Nanobody mutations at the tryptophan site of PilZ

A tryptophan on one of its strands is the landmark of this site on PilZ, a pilus assembly protein from a gammaproteobacterium. Around it lie a tyrosine-rich stretch running from a helix into a loop, and a polar loop bearing a histidine.

Target: MAISVKPGILPYHISDRATLYRSYMPYLKYGGLFVEIDKPYQLGDEIFLLLTLIDEPEKIPIAGEIVWVTPVNAQNNHKAGIGIHFTDNNEFMVTLREKIARYIQEIDASSLTQTM

Starting nanobody: QVQLQESGGGLVQPGGSLRLSCAASGLTDSTPVMGWFRQAPGKEREFVAMIIRSVGSTDYADSVKGRFTISRDNGKNTVYLQMDSLKPEDTAVYYCAAGGPPGYSGFDEDHVDSWGQGTQVTVSS

Computed backbone of the complex, before any changes:
């Protein structure tokens, strides 16, 4: 078994709105997230992400499936990481998507007021 | 390594339809996205449509939403662009593209690893 099975939970912190904007994929059903990580995952692996979102006090549990993998040292300078497709549509995930939408709208007001 | 081959371009009247195809070879897990860009004379190349190979999710430029449809074959190595209700402003060289990973904005040129040679689409009376 690959190491991705044994730990079970991947903690991840998105510390600012610009990073959230670059990582979040709204065009995936239920949403998706690109996670910069240097660990061996495979397409189709199930993953449980424990997300710390900006300054939210509660960590957000996310069930997902890996839908792509960018390996370390890709020749095209892509950051190593995984694309996670969210697999649940429960009330936590509805709330998460609403929070993400608000944070992205705030980019114009707080981070990119004249350059969005 | 990745090679992209477009077909299906041509001359069409306004309101007409064309279907572009792009056959890819050499795709890997690190190329999760295929899509289409276009470049009109004197303009910068612009995003048209994308599809996530593994899940089939799509996104489109606002200028083509509702008129263009991207799709893929069962093997996920060929993508199609169905272009309906064509307008003169759709005249451009259309490029197949492969790459990744996308972000919120989707698939831009910074994320493209490989380009096709391009196929001309001309919409004129």
């Amino acid at each position: 078994m690959a190491i991705s099975v044994k730990p079970g939970i991947l903690p991840y912190h998105i510390s600012d709105r610009a990073t959230l904007y670059r990582s979040y994929m709204p065009y995936l059903k239920y949403g998706g997230l690109f996670v910069e990580i240097d660990k061996p995952y495979q397409l189709g692996d199930e993953i449980f992400l424990l997300l710390t979102l900006i300054d939210e006090p509660e960590k957000i549990p996310i069930a997902g499936e890996i839908v792509w993998v960018t390996p370390v040292n890709a020749q095209n300078n892509h950051k190593a990481g995984i694309g996670i497709h969210f697999t649940d549509n429960n009330e936590f995930m509805v709330t998460l998507r609403e929070k993400i939408a608000r944070y992205i709208q705030e980019i114009d007001a707080s981070s990119l007021t004249q350059t969005m | 390594q990745v090679q992209l081959q477009e077909s299906g371009g041509g001359l069409v009247q306004p309101g007409g339809s064309l279907r572009l195809s792009c056959a890819a070879s050499g795709l890997t897990d690190s190329t999760p996205v295929m899509g289409w860009f276009r470049q009109a004379p004197g303009k910068e190349r612009e995003f048209v449509a994308m599809i996530i190979r593994s899940v089939g999710s799509t996104d489109y430029a606002d200028s083509v939403k509702g008129r263009f449809t991207i799709s893929r074959d069962n093997g996920k190595n060929t993508v199609y662009l169905q272009m309906d209700s064509l307008k003169p402003e759709d005249t451009a060289v259309y490029y197949c593209a492969a790459g990744g990973p996308p972000g919120y904005s989707g698939f831009d040129e910074d994320h493209v690893d490989s380009w096709g040679q391009g196929t001309q689409v001309t919409v004129s009376s």

Numbering is sequential along each chain, with no antibody scheme. All structures and binding effects here come from calculation, and none from experiment.

At the start, the binder's Pro32, Ile52, Pro101 and Pro102 rest against that tryptophan, target Trp68, while CDR3 reaches from target Tyr21 to His78. Each variant is built on and compared with the template, meaning the best design so far. Mutations always refer to the binder.

P101D/G103P/S105T gives a large predicted loss. In the template, Pro101 lies against target Phe34, Trp68 and His78, the Gly103 backbone hydrogen bonds to target Tyr27, and Ser105 hydrogen bonds to target Tyr21. The variant cannot be placed reliably on the target. A charge among aromatic rings or a proline constraining the backbone could each be costly, but their effects cannot be separated.

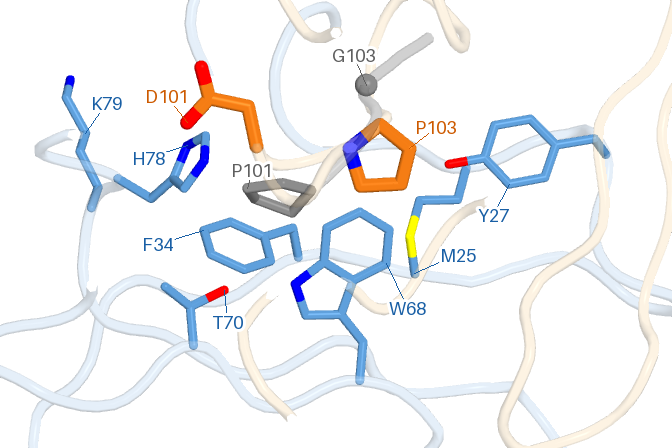
G103P and P101D near target Tyr27, Phe34, Trp68 and His78, with old side chains in gray, new ones in orange and target residues in blue. The close-ups each come from a single predicted structure, whose polar contacts are dashed; the text counts only contacts that most of the models share.

With D29Y/M50L, predicted affinity is much lower. Binder Asp29 in CDR1 touches target Leu43, and Met50 in CDR2 leans on target Tyr27. The variant's pose is too uncertain to say what replaces these contacts. Tyrosine may be too bulky, or branched leucine may fit less well than flexible methionine.

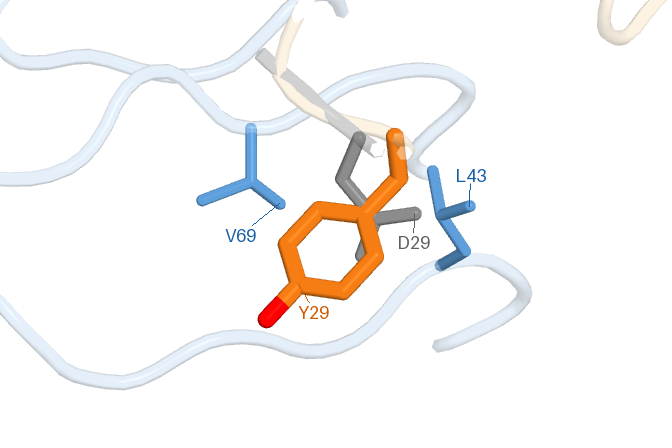
D29Y near target Leu43 and Val69, with the variant overlaid on the template's pose.

S57R is expected to be a weaker binder. Ser57 in CDR2 only grazes target Tyr27, Leu28 and Lys29, yet with arginine there the model finds no dependable arrangement. A long side chain may lack room beside this loop, and the target's lysine could also repel its positive charge.

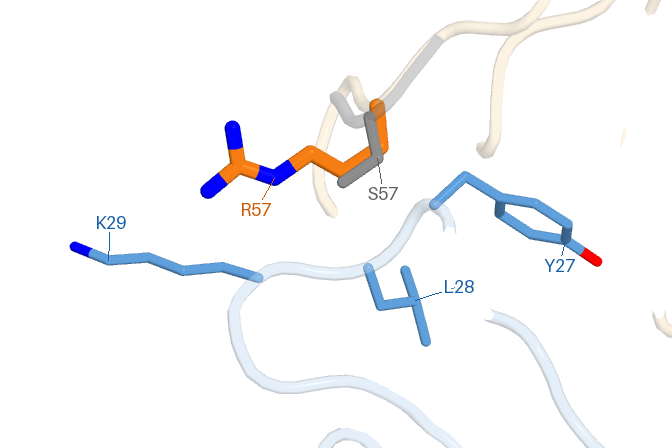
S57R beside target Tyr27, Leu28 and Lys29.

G106P is predicted to be tolerated, with essentially no change, so the template stays. Gly106 in CDR3 just brushes target Tyr27, and the proline makes no consistent contact. Elsewhere, the backbone hydrogen bond from binder Gly100 to target His78 disappears. Position 106 apparently can do without glycine's flexibility.

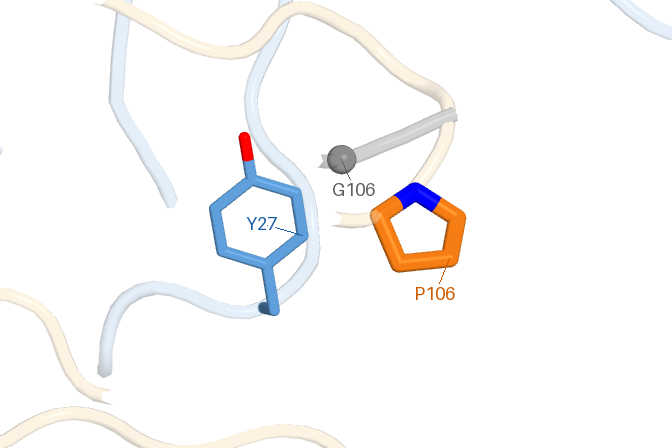
G106P next to target Tyr27.

The calculation strongly disfavors G106D/D113R. While Gly106 contributes little direct contact, Asp113 in CDR3 sits against target Asn76 and His78 and hydrogen bonds to both. No trustworthy pose emerges for the variant. Replacing a short acid with a long base plausibly disrupts that polar arrangement, though the new charge at 106 may share the blame.

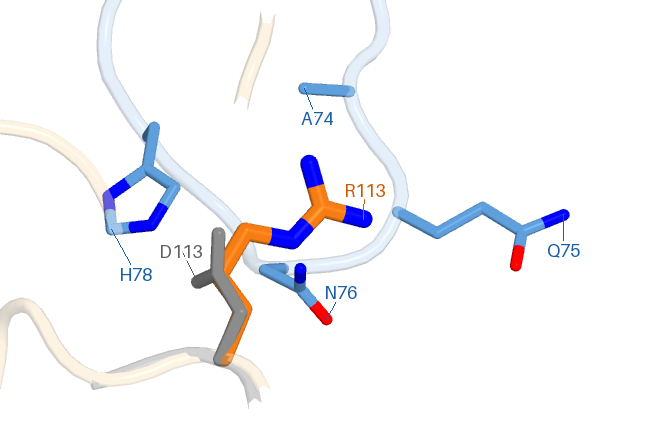
D113R near target Gln75, Asn76 and His78, with the variant superimposed on the template's pose.

P102G/Y104F/H111Y brings a predicted gain and becomes the template. Pro102 lay on target Tyr27 and Trp68, whereas the glycine only skims target Tyr21 and Arg22. Phe104 keeps the tyrosine's backbone hydrogen bonds with target Tyr21 and Tyr24, and its packing on target Tyr21, Pro26 and Ile104, though it no longer packs against Tyr24. The hydroxyl thus seems dispensable in this largely nonpolar spot. His111 hardly reached target His78, but Tyr111 rests against it and forms a hydrogen bond through the backbone.

Neighboring binder residues adjust too. Pro101 trades target Phe34 and His78 for Met25, Ser105 settles against target Tyr21, and Gly100 loses its hydrogen bond to His78. The loop seems to reseat as a whole, and no single mutation can take the credit.

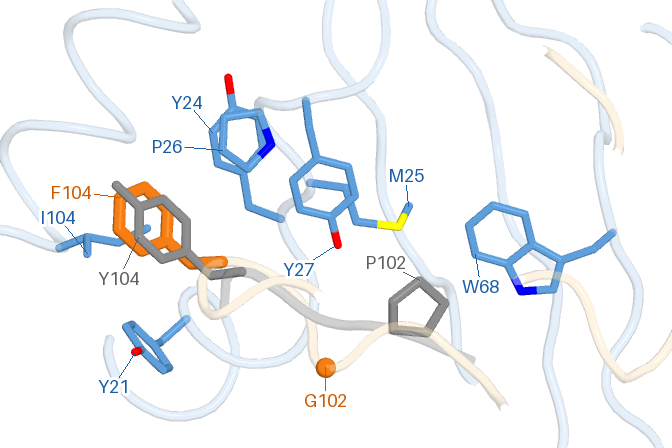
Y104F and P102G among target Tyr21, Tyr24, Pro26, Tyr27, Trp68 and Ile104.

G103H is predicted to be severely damaging. The backbone of Gly103 hydrogen bonds to target Tyr27, and with histidine in its place the complex has no clear geometry. Since this is the only mutation, the position itself is sensitive. Probably the loop passes too close to the target to fit a side chain, or needs a backbone shape that glycine adopts most easily.

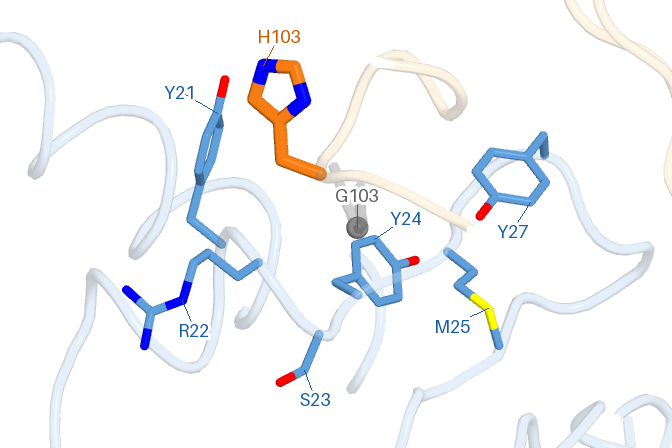
G103H beside target Tyr21 through Met25, and Tyr27.

For I52F/G103N, predicted affinity again falls sharply. In the current template, Ile52 in CDR2 contacts target Tyr27 and Leu28, and Gly103 has its backbone bond to Tyr27. Neither new residue can be located with confidence. Asparagine often stands in for glycine in turns, so the result would fit a shortage of space at 103, but the larger ring at 52 could also be responsible.

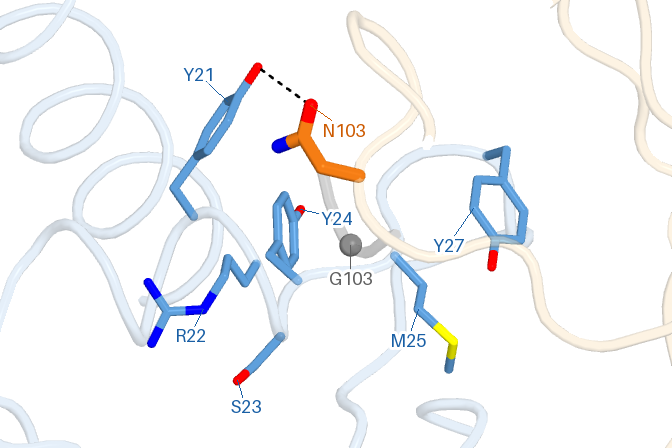
G103N near target Tyr21, Arg22, Tyr24 and Tyr27.

I52K/G106W/Y111K is expected to be a far weaker binder. Lysines replace both the isoleucine against target Tyr27 and Leu28 and the tyrosine against target His78, while the largest side chain replaces the glycine at the edge of Tyr27. The resulting pose is unreliable. Charge at packing positions and added bulk are both reasonable suspects.

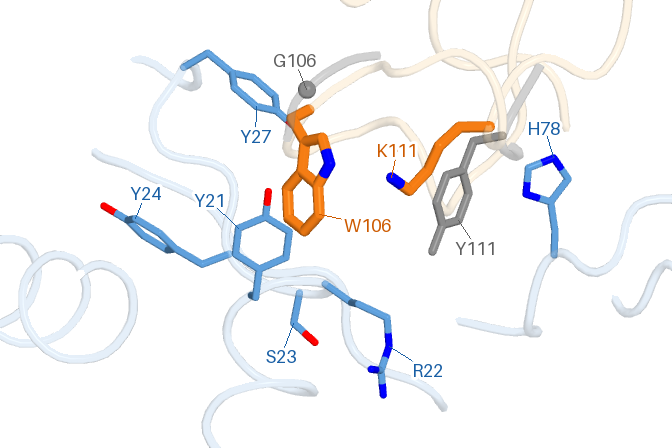
G106W and Y111K with target Tyr21, Arg22, Tyr27 and His78, the variant laid over the template's pose.

S30N/Y111L is favored by the calculation, and both mutations carry forward. Asn30 in CDR1 touches target Pro71 just as serine did. Leu111 still lies against target His78 but lacks the tyrosine's backbone hydrogen bond, and binder Pro101 loses contact with target Met25. These contacts do not explain the improvement, although they suggest that position 111 needs neither an aromatic ring nor that bond.

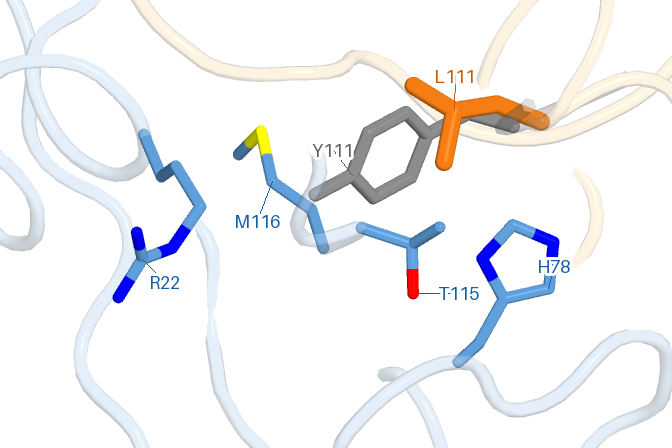
Y111L near target Arg22, His78, Thr115 and Met116.

A large predicted loss follows S57I/G103V. In this template, Ser57 sits against target Leu28, and the Gly103 backbone hydrogen bonds to the backbone of target Arg22 as well as to Tyr27. The model cannot settle on a position for the variant. Both mutations put branched side chains where small residues approach the target closely, so crowding at either is a likely cause.

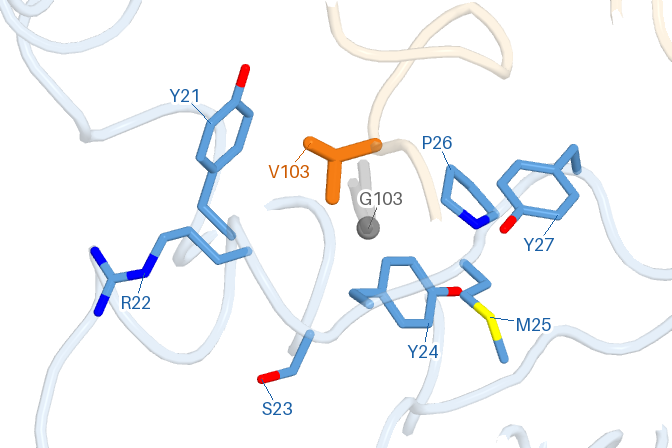
G103V beside the target stretch from Tyr21 to Tyr27.

S57W/D59E/L111V is heavily disfavored by the calculation. The residues replaced all touch the target: Ser57 at Leu28, Asp59 at Tyr27 and Leu111 at His78. What their replacements touch is uncertain. Tryptophan fits the idea that 57 has little room, but the longer glutamate or the shorter valine might also spoil the fit.

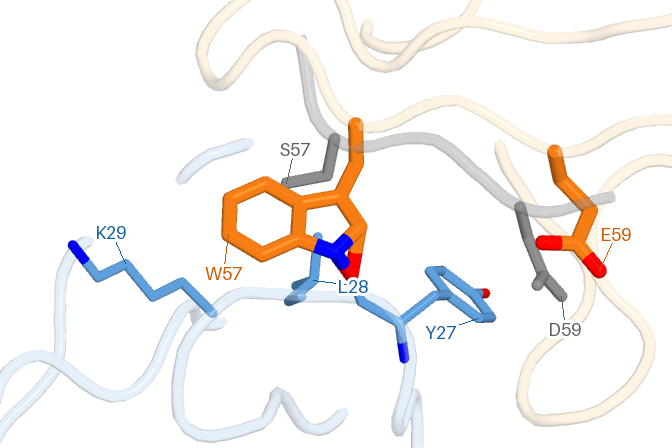
S57W and D59E next to target Tyr27, Leu28 and Lys29.

S105I makes predicted affinity much lower. Ser105 in CDR3 nestles against target Tyr21, and the isoleucine variant has no convincing pose. A hydrophobic side chain might look attractive beside a tyrosine, but this spot appears to suit something small and unbranched. That would also fit the earlier variant carrying threonine here, although it had other mutations.

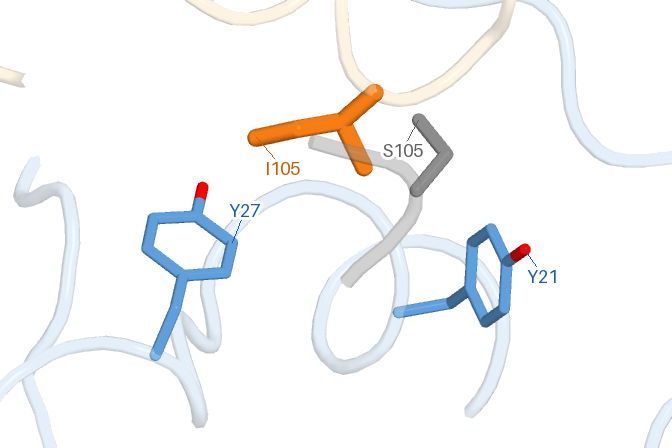
S105I near target Tyr21 and Tyr27, with the variant placed on the template's pose.

S57F/F104W/G106L is predicted to be very damaging. Phe104 lies among target Tyr21, Pro26 and Ile104, with its backbone bonded to Tyr21 and Tyr24, while Ser57 meets target Leu28 and Gly106 is just within reach of target Tyr27. The variant's placement is doubtful. Every mutation adds bulk, and tryptophan could displace the backbone at 104, but this variant does not test that alone.

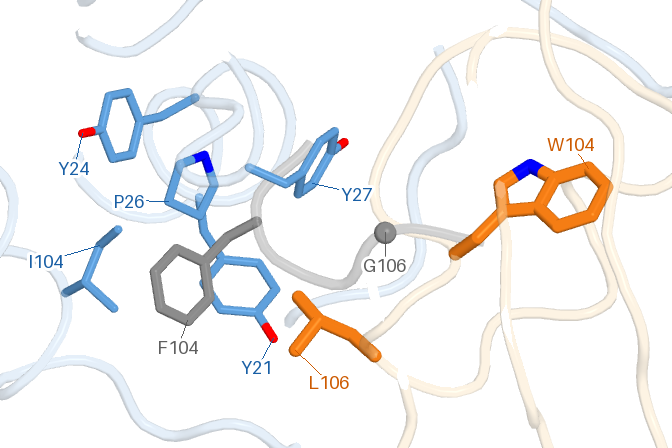
F104W and G106L around target Tyr21, Tyr24, Pro26, Tyr27 and Ile104, overlaid on the template's pose.

G100H is predicted to be advantageous and becomes the template. Gly100 in CDR3 scarcely touched target His78, whereas the histidine packs against and hydrogen bonds to both target Thr70 and His78. Further along the binder, Asp110 gains a backbone hydrogen bond to target Asn76, and Asp113 gains one to target Gln75 along with packing there. Binder Ile52 gives up contact with target Trp68. The imidazole probably fills unused space beside polar partners and helps draw CDR3 against this loop.

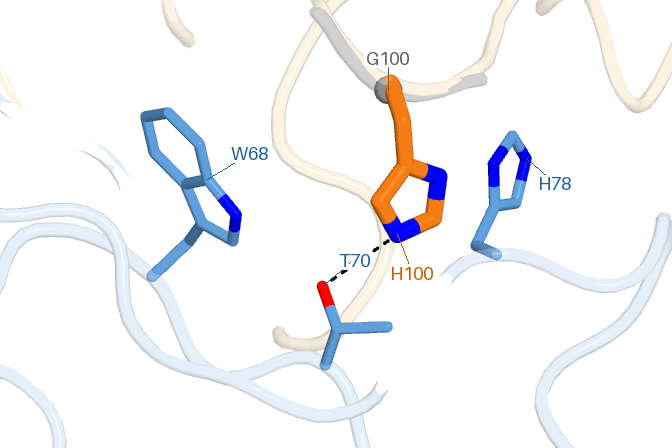
G100H with target Trp68, Thr70 and His78.

D29H/N30I/P101K produces a steep predicted loss. The template has Asp29 on target Leu43, Asn30 on target Pro71 and Pro101 on target Trp68, and the variant yields no credible complex. As with the earlier aspartate at 101, a charged residue replaces a rigid nonpolar ring against the tryptophan. That may be the problem, but the CDR1 mutations cannot be ruled out.

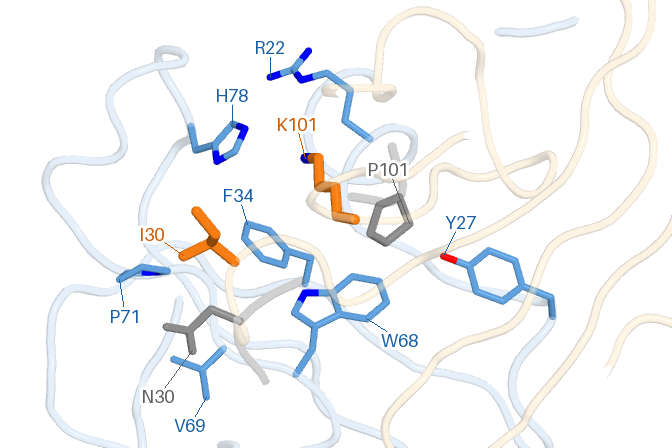
P101K and N30I near target Phe34, Trp68, Val69 and Pro71.

The best design overall is therefore the G100H variant, which differs from the start by S30N/G100H/P102G/Y104F/H111L. Its predicted affinity is much higher than the starting nanobody's, and its interface is modelled with confidence.

Final nanobody: QVQLQESGGGLVQPGGSLRLSCAASGLTDNTPVMGWFRQAPGKEREFVAMIIRSVGSTDYADSVKGRFTISRDNGKNTVYLQMDSLKPEDTAVYYCAAGHPGGFSGFDEDLVDSWGQGTQVTVSS

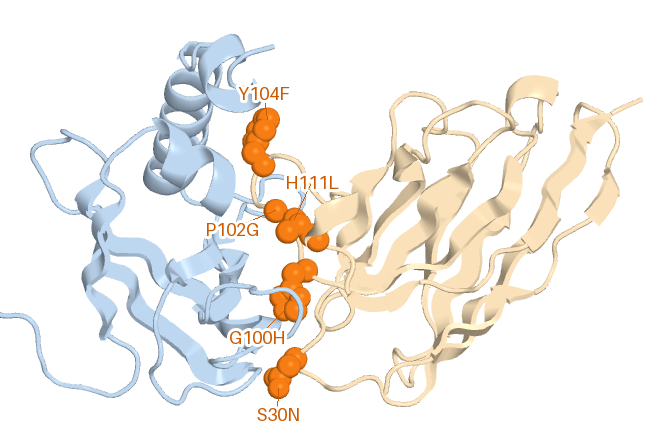
The whole final complex, with the target in pale blue, the binder in pale orange and side chains that differ from the start as orange spheres.

For this target, the predictions favor a CDR3 that fits closely along the Tyr21 to Tyr27 stretch. That means glycine at binder position 103, a small serine at 105, and phenylalanine at 104, whose ring meets target Tyr21, Pro26 and Ile104 while its backbone pairs with Tyr21 and Tyr24. Around target Thr70 and His78 they favor a hydrogen-bonding histidine at 100, the one gain traced to a single mutation, accompanied by leucine at 111 and aspartate at 113. Glycine at 102 and asparagine at 30 are favored only as parts of combinations.

The rest of the modelled interface uses binder Pro32 and Pro101 on target Trp68, Met50 and Asp59 on target Tyr27, Ile52 and a small Ser57 on target Leu28, and Ser54 and Val55 at target Val67. The predictions argue most directly against histidine at 103, isoleucine at 105 and arginine at 57, and more broadly against bulk at those positions. Charge at 52, 101 or 111, charge reversal at 113 and large side chains at 104 or 106 also look risky, though each was tried only alongside other mutations.